User: What surface does this nanobody cover on its target, a DUF1934 family protein from an unclassified Streptococcus?

Target: MTSIPLKENLFREKMTAVRIVHAETGQLLGSANSMDFYPNTLSLFAIVDFFKIKPRTNYVLTVTVILPENGANLLYATRVNLEEEKINYRDEQGYGLANGSFDFQLSLNTKTDCLLLFSLIDEEGNELDTAYNYFKFI

Starting nanobody: EVQLQASGGGLVQPGGSLRLSCAASGINFIVAVMSWYRQAPGKQREVVATIVLDIDTNYQDSVEGRFTISRDMAKNTVYLQMNSLKPEDTAVYFCNAKLIGLGGAEYWGQGTQVTVSS

This is the structural model for those sequences.
Amino acid sequence: MTSIPLKENLFREKMTAVRIVHAETGQLLGSANSMDFYPNTLSLFAIVDFFKIKPRTNYVLTVTVILPENGANLLYATRVNLEEEKINYRDEQGYGLANGSFDFQLSLNTKTDCLLLFSLIDEEGNELDTAYNYFKFI
Amino acid sequence: EVQLQASGGGLVQPGGSLRLSCAASGINFIVAVMSWYRQAPGKQREVVATIVLDIDTNYQDSVEGRFTISRDMAKNTVYLQMNSLKPEDTAVYFCNAKLIGLGGAEYWGQGTQVTVSS
Repeated sequence: MTSIPLKENLFREKMTAVRIVHAETGQLLGSANSMDFYPNTLSLFAIVDFFKIKPRTNYVLTVTVILPENGANLLYATRVNLEEEKINYRDEQGYGLANGSFDFQLSLNTKTDCLLLFSLIDEEGNELDTAYNYFKFI
Repeated sequence: EVQLQASGGGLVQPGGSLRLSCAASGINFIVAVMSWYRQAPGKQREVVATIVLDIDTNYQDSVEGRFTISRDMAKNTVYLQMNSLKPEDTAVYFCNAKLIGLGGAEYWGQGTQVTVSS
């Protein structure tokens, strides 16, 4: 058995899972998506599971789209600050499990590959976690 | 090419005020994290204030209540309003921009001198 030293932040202040669904149908956004026409705007709903976040602490959650031809654009940003009753299974330092959800829009001018970045940032500006979600639009 | 241009430094008496500004160019999207750092002669560079989008701010204890960080999101410009300046605030002030995700690229300005003396 090989023991590898772990950084202290590997198991705190992370996003366990990000699920992205069509807001109108609840259907999961697929890795490949056929669109009726371009330009088009999708209404999406995100469900984010937080791993070991602290109550009454300011976080910023962002959603950024990256398109090969258009670079990066901020789609959504919000403060995340949860009371203790919203955080389950808290450890001795108060870190526990929670989830959140929100809707956002994704505008697409043409068929493209697409990367949606979900980032969790603390109030000191440190990147705590980033989830990379890849999609193709045809 | 990404460039950060800081300005607004100068010589001021104790108790005075200065407003620093820093614009990031060469970036066509909103930078999530912008900060002000300072470095006095012979000292290590230290963070003074950080702003995350226009949502959260954080300050070094020695400047909290005296300094205010703010920004113009559309212009990727960050400001530092420095009030009640003290001789120990004398330093070169640097702006900093952090890209979140994708390797975490970080960019620095050349700095602007702030001198507080009678």

Expert: It covers a stretch of strands rich in hydrophobic side chains, along with an acidic loop. All structures and binding outcomes here are model predictions rather than measurements. Numbering is sequential along each chain, not by an antibody scheme. Each step is compared with the parent sequence, the best design so far, and only improvements carry forward.

User: Up, down or flat: how does V31→L in CDR1 affect predicted binding?

Expert: Down. Valine has no steady contact, whereas leucine reaches target A72 and L74. However, binder F29 leaves target A72, and binder N58 and I100 lose contacts with the acidic loop, which may outweigh the gain.

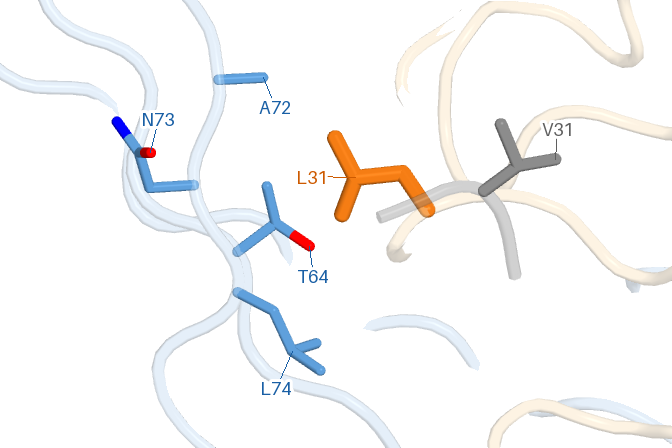
V31→L near target A72 and L74, with the old side chain gray, the new one orange and target residues blue. These views use one predicted model apiece and draw its polar contacts as dashes; the discussion ignores those that don't recur across predictions.

User: Is predicted binding diminished by V31→L together with N58→K in CDR2?

Expert: Yes, diminished. Binder position 58 trades contact with target E124 for a salt bridge to E123. Leucine meets target T64 and A72, again possibly displacing binder F29.

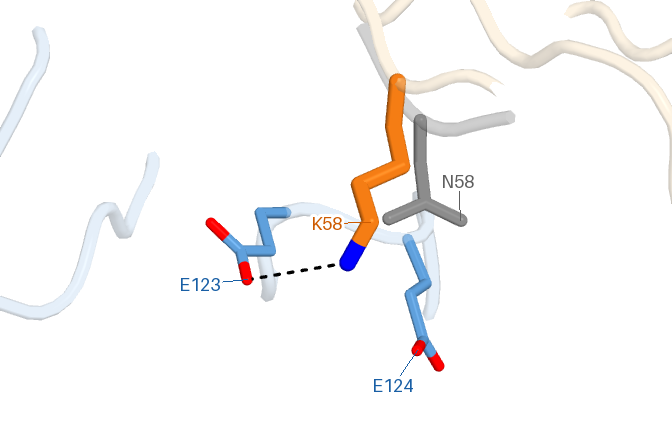
N58→K beside target E123 and E124.

User: Will I55→V in CDR2 let the binder engage the target more strongly?

Expert: No, far less strongly, by prediction. Isoleucine rests against target V60, A77, T78 and R79, and its backbone hydrogen-bonds to R79. The valine variant cannot be placed reliably, so contacts cannot explain the drop.

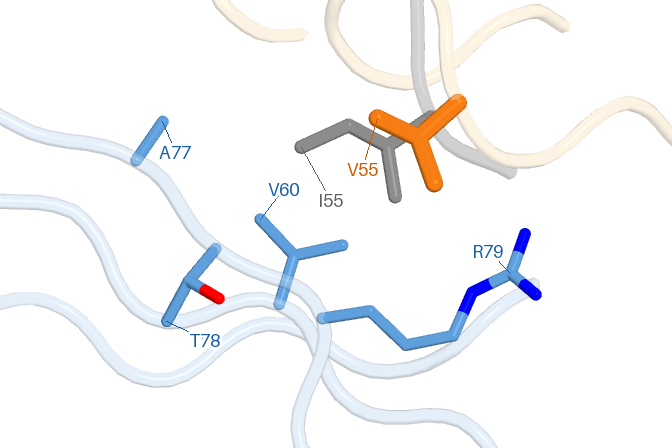
I55→V among target V60, A77, T78 and R79.

User: Which way does modelled binding go with D56→E in CDR2 and G101→S in CDR3?

Expert: Far down. Glutamate keeps the salt bridge to target R79 but approaches the like charge of E123. Serine hydrogen-bonds to target E127, as glycine's backbone does, and adds T130, while binder L102 loses its backbone bond to target Y132. Either change could be responsible.

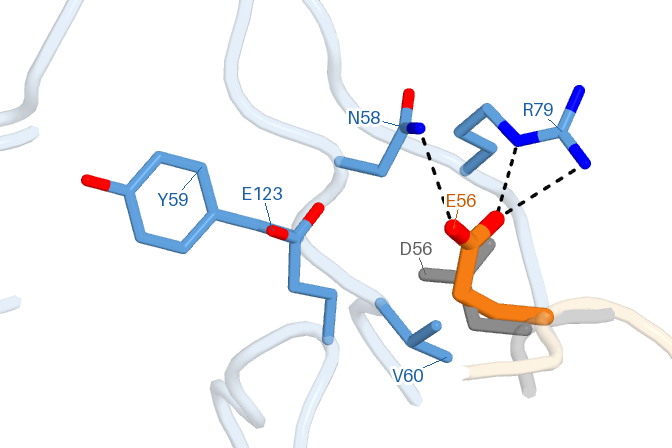
D56→E near target N58, R79 and E123.

User: Do I55→D and, in CDR3, I100→H diminish predicted binding?

Expert: Yes, greatly. In the parent sequence, I55 covers the patch around target V60, and I100 lies against target I121 and E127. The variant has no dependable placement, though losing hydrophobic packing is a plausible cause.

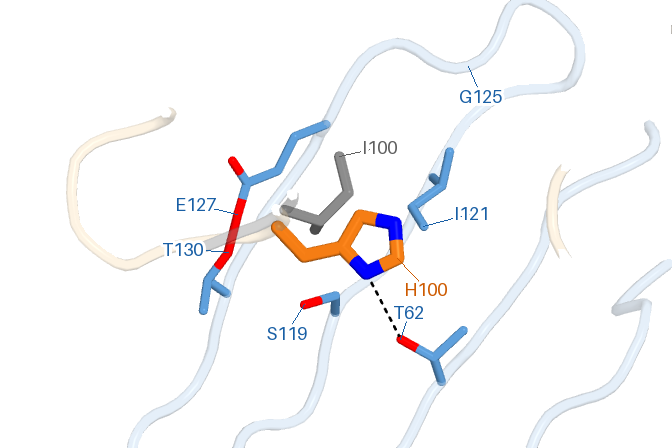
I100→H near target I121 and E127.

User: Will F29→R in CDR1 with D56→P make the binder hold more tightly?

Expert: No, the expected hold is much weaker. Arginine only grazes target A72, where phenylalanine sits. Proline replaces the salt bridge to target R79 with a backbone hydrogen bond, and binder I55 and L102 lose theirs, suggesting a shifted fit.

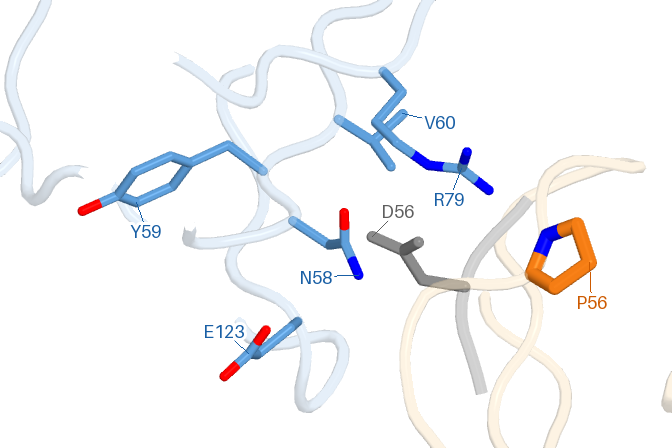
D56→P near target V60, R79 and E123.

User: Is computed binding up, down or flat with N58→G and I100→F?

Expert: Sharply down. Glycine removes the side chain touching target E124, and phenylalanine adds bulk where isoleucine meets target I121 and E127. The variant's position is too uncertain to show which matters.

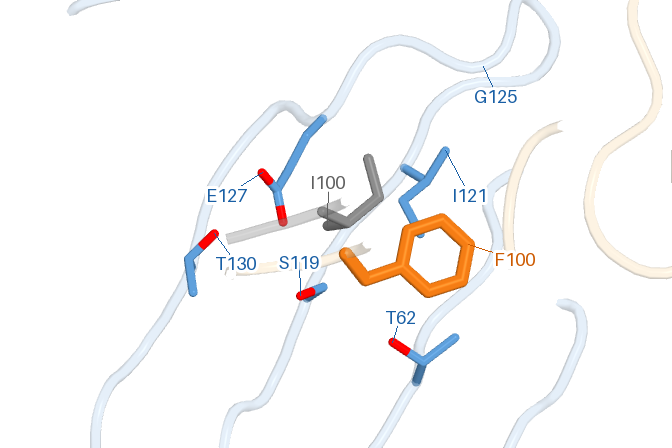
I100→F near target I121 and E127.

User: Does F29→M diminish binding?

Expert: Yes, in the prediction. Phenylalanine touches target A72, but the more flexible methionine finds no steady partner. Binder I30 gains contact with target L74, while binder T50 loses target E124.

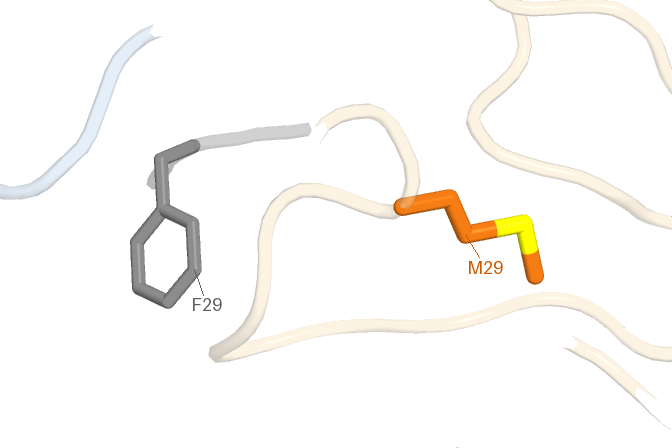
F29→M, with the old binder laid onto the new pose and no target residue close enough to draw.

User: Will I55→Y give stronger engagement?

Expert: No, far weaker in the model. Tyrosine keeps target V60, A77 and T78 and hydrogen-bonds to the A77 backbone, but loses both packing and the backbone bond with R79. The ring may be too large here.

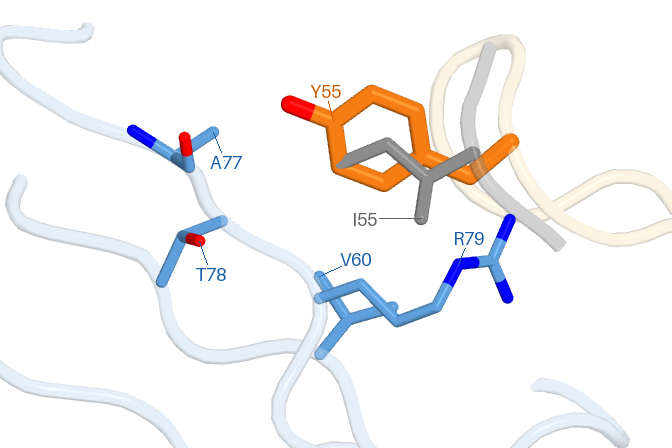
I55→Y among target V60, A77, T78 and R79.

User: Up, down or flat for N58→K alone?

Expert: Up, by prediction, so it joins the parent sequence. Lysine keeps asparagine's contact with target E124 and adds a salt bridge to E123. Positive charge plausibly suits this acidic loop, which suggests that V31→L is the burden in their earlier pairing.

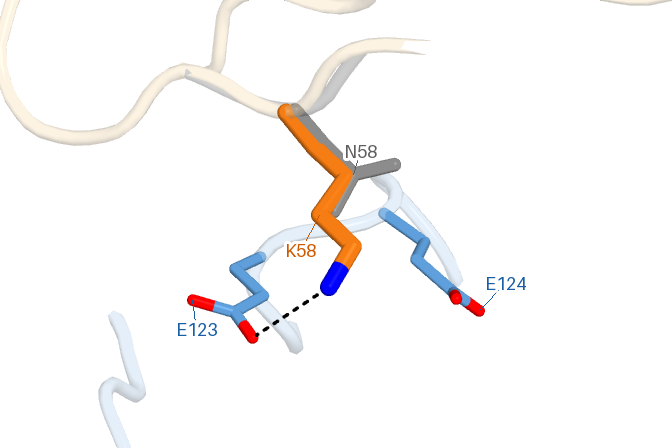
N58→K beside target E123 and E124.

User: Is modelled binding diminished by G101→N?

Expert: Yes, greatly. Asparagine touches target L117 and hydrogen-bonds to S119, but the backbone bond to target E127 disappears, and binder F29 leaves target A72. This turn may need glycine's small size or flexibility.

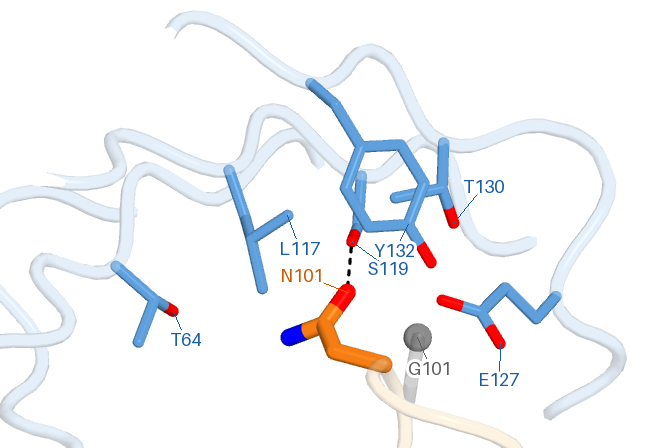
G101→N near target L117, S119 and E127.

User: Will D56→L with L99→R in CDR3 let the binder engage more strongly?

Expert: Yes, more strongly in the prediction, and both enter the parent sequence. Aspartate touches target V60 and pairs with R79; leucine gives up that salt bridge but spreads across target N58, Y59, V60, R79 and E123. Binder I55 loses its backbone bond to target R79. Binder position 99 has no steady contact before or after, so broader packing is a possible explanation, but this step isolates neither change.

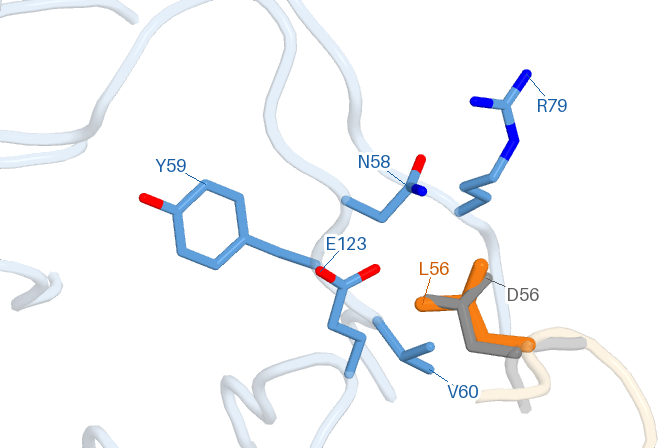
D56→L among target N58, Y59, V60, R79 and E123.

User: Which way do I30→E and V33→I, both in CDR1, move predicted binding?

Expert: Down. Binder position 30 shifts from target A72 and N73 to L74, hydrogen-bonding to its backbone. Binder position 33 keeps target G125 and adds I121, while binder I100 loses target E127. Charge beside a hydrophobic residue, or crowding near the loop, could be the cost.

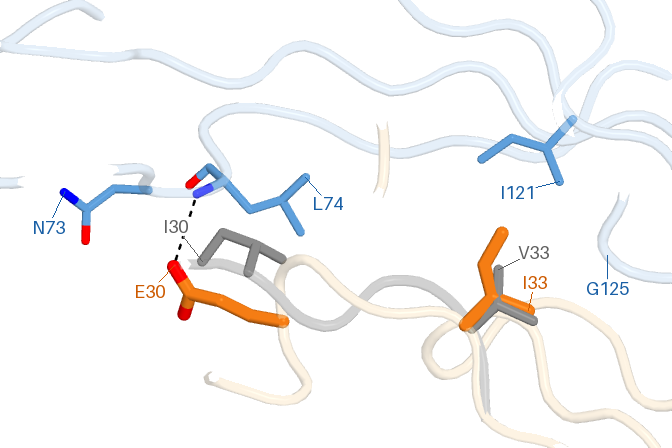
I30→E and V33→I near target N73, L74, I121 and G125, with the old binder laid onto the new pose.

User: Is binding diminished by L53→N in CDR2 with I100→E?

Expert: Yes, the predicted loss is large. Leucine rests on target L74, which asparagine merely brushes. Glutamate exchanges target I121 for S119 and stays beside acidic E127. Both changes remove hydrophobic contact, so both may contribute.

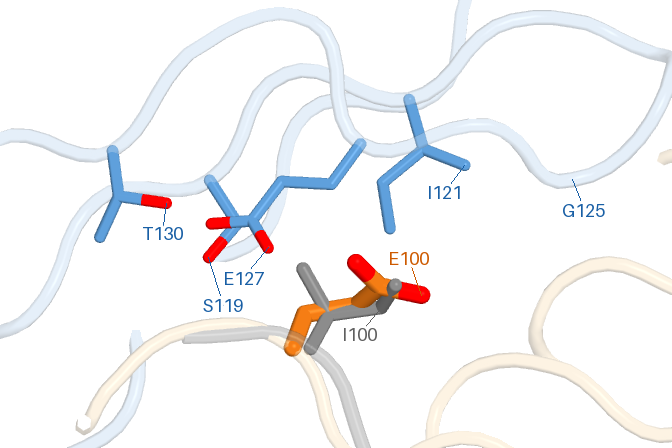
I100→E near target S119, I121 and E127.

User: Will I55→V with R99→I strengthen engagement?

Expert: Yes, modelled binding is stronger, and both carry forward. Valine keeps target V60, T78 and R79 but drops A77, and binder position 99 still lacks a steady partner. Binder F29 replaces I30 at target A72, binder L53 gains target T62, and binder L102 gains target L117. The same valine fares badly in the starting sequence, so its effect appears to depend on the accompanying changes.

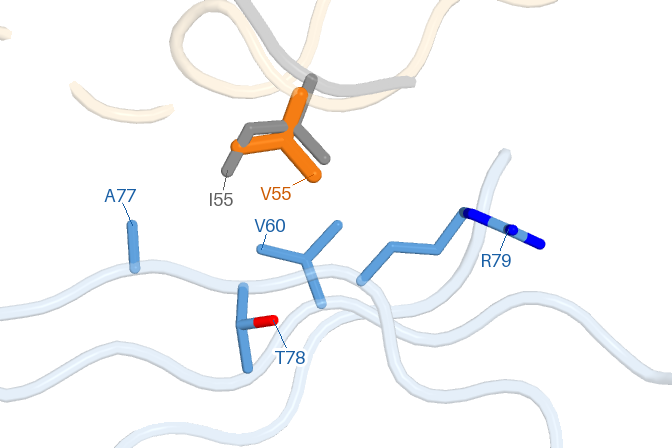
I55→V among target V60, A77, T78 and R79.

User: Up, down or flat: what does L102→F in CDR3 do to expected binding?

Expert: Down. Phenylalanine keeps leucine's contacts with target I66 and L117 and the backbone bond to Y132, and adds packing against target L115 and Y132. Those contacts do not explain the decline, although binder F29 again leaves target A72.

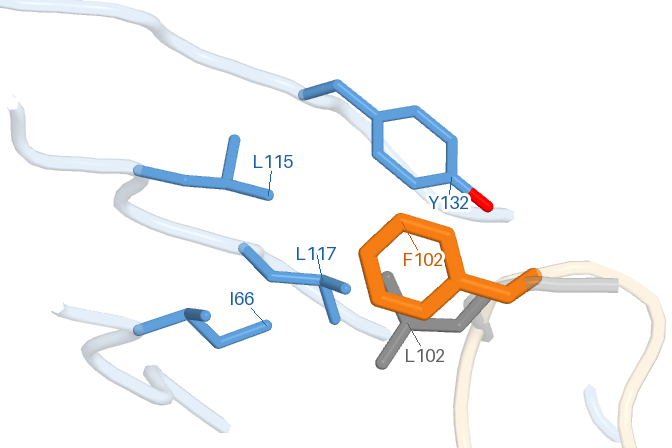
L102→F among target I66, L115, L117 and Y132.

User: Which design is best overall?

Expert: The one carrying I55→V, D56→L, N58→K and L99→I relative to the start. It is predicted to bind far better than the starting nanobody, with a confidently modelled interface.

Its sequence is: EVQLQASGGGLVQPGGSLRLSCAASGINFIVAVMSWYRQAPGKQREVVATIVLDVLTKYQDSVEGRFTISRDMAKNTVYLQMNSLKPEDTAVYFCNAKIIGLGGAEYWGQGTQVTVSS

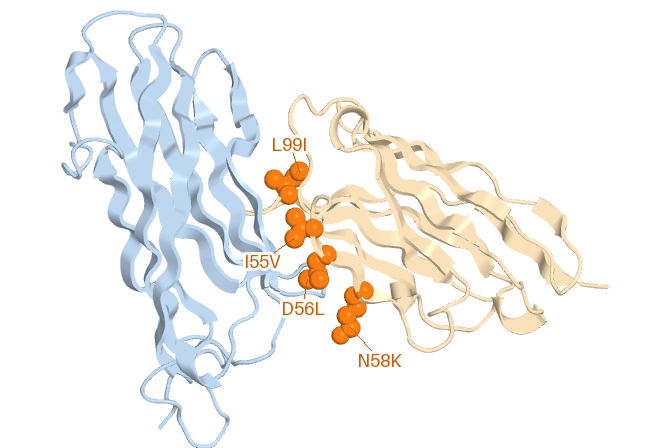
The final complex, with the target pale blue, the binder pale orange and side chains differing from the start as orange spheres.

User: What does this target want from a binder?

Expert: The predictions favor aliphatic side chains on the strands and positive charge at the acidic loop. In CDR2, binder V52, L53, V55 and L56 cover the surface around target V60, L74 and R79, while binder K58 pairs with target E123 and E124. In CDR3, they favor I100 against target I121, G101 with its backbone bond to target E127, and L102 against target I66 and L117. In CDR1, they favor keeping F29 on target A72.

They disfavor extra bulk at binder positions 31, 55, 101 and 102. Polar replacements at binder 53, 55 and 100 also look risky, although these appear only in paired changes.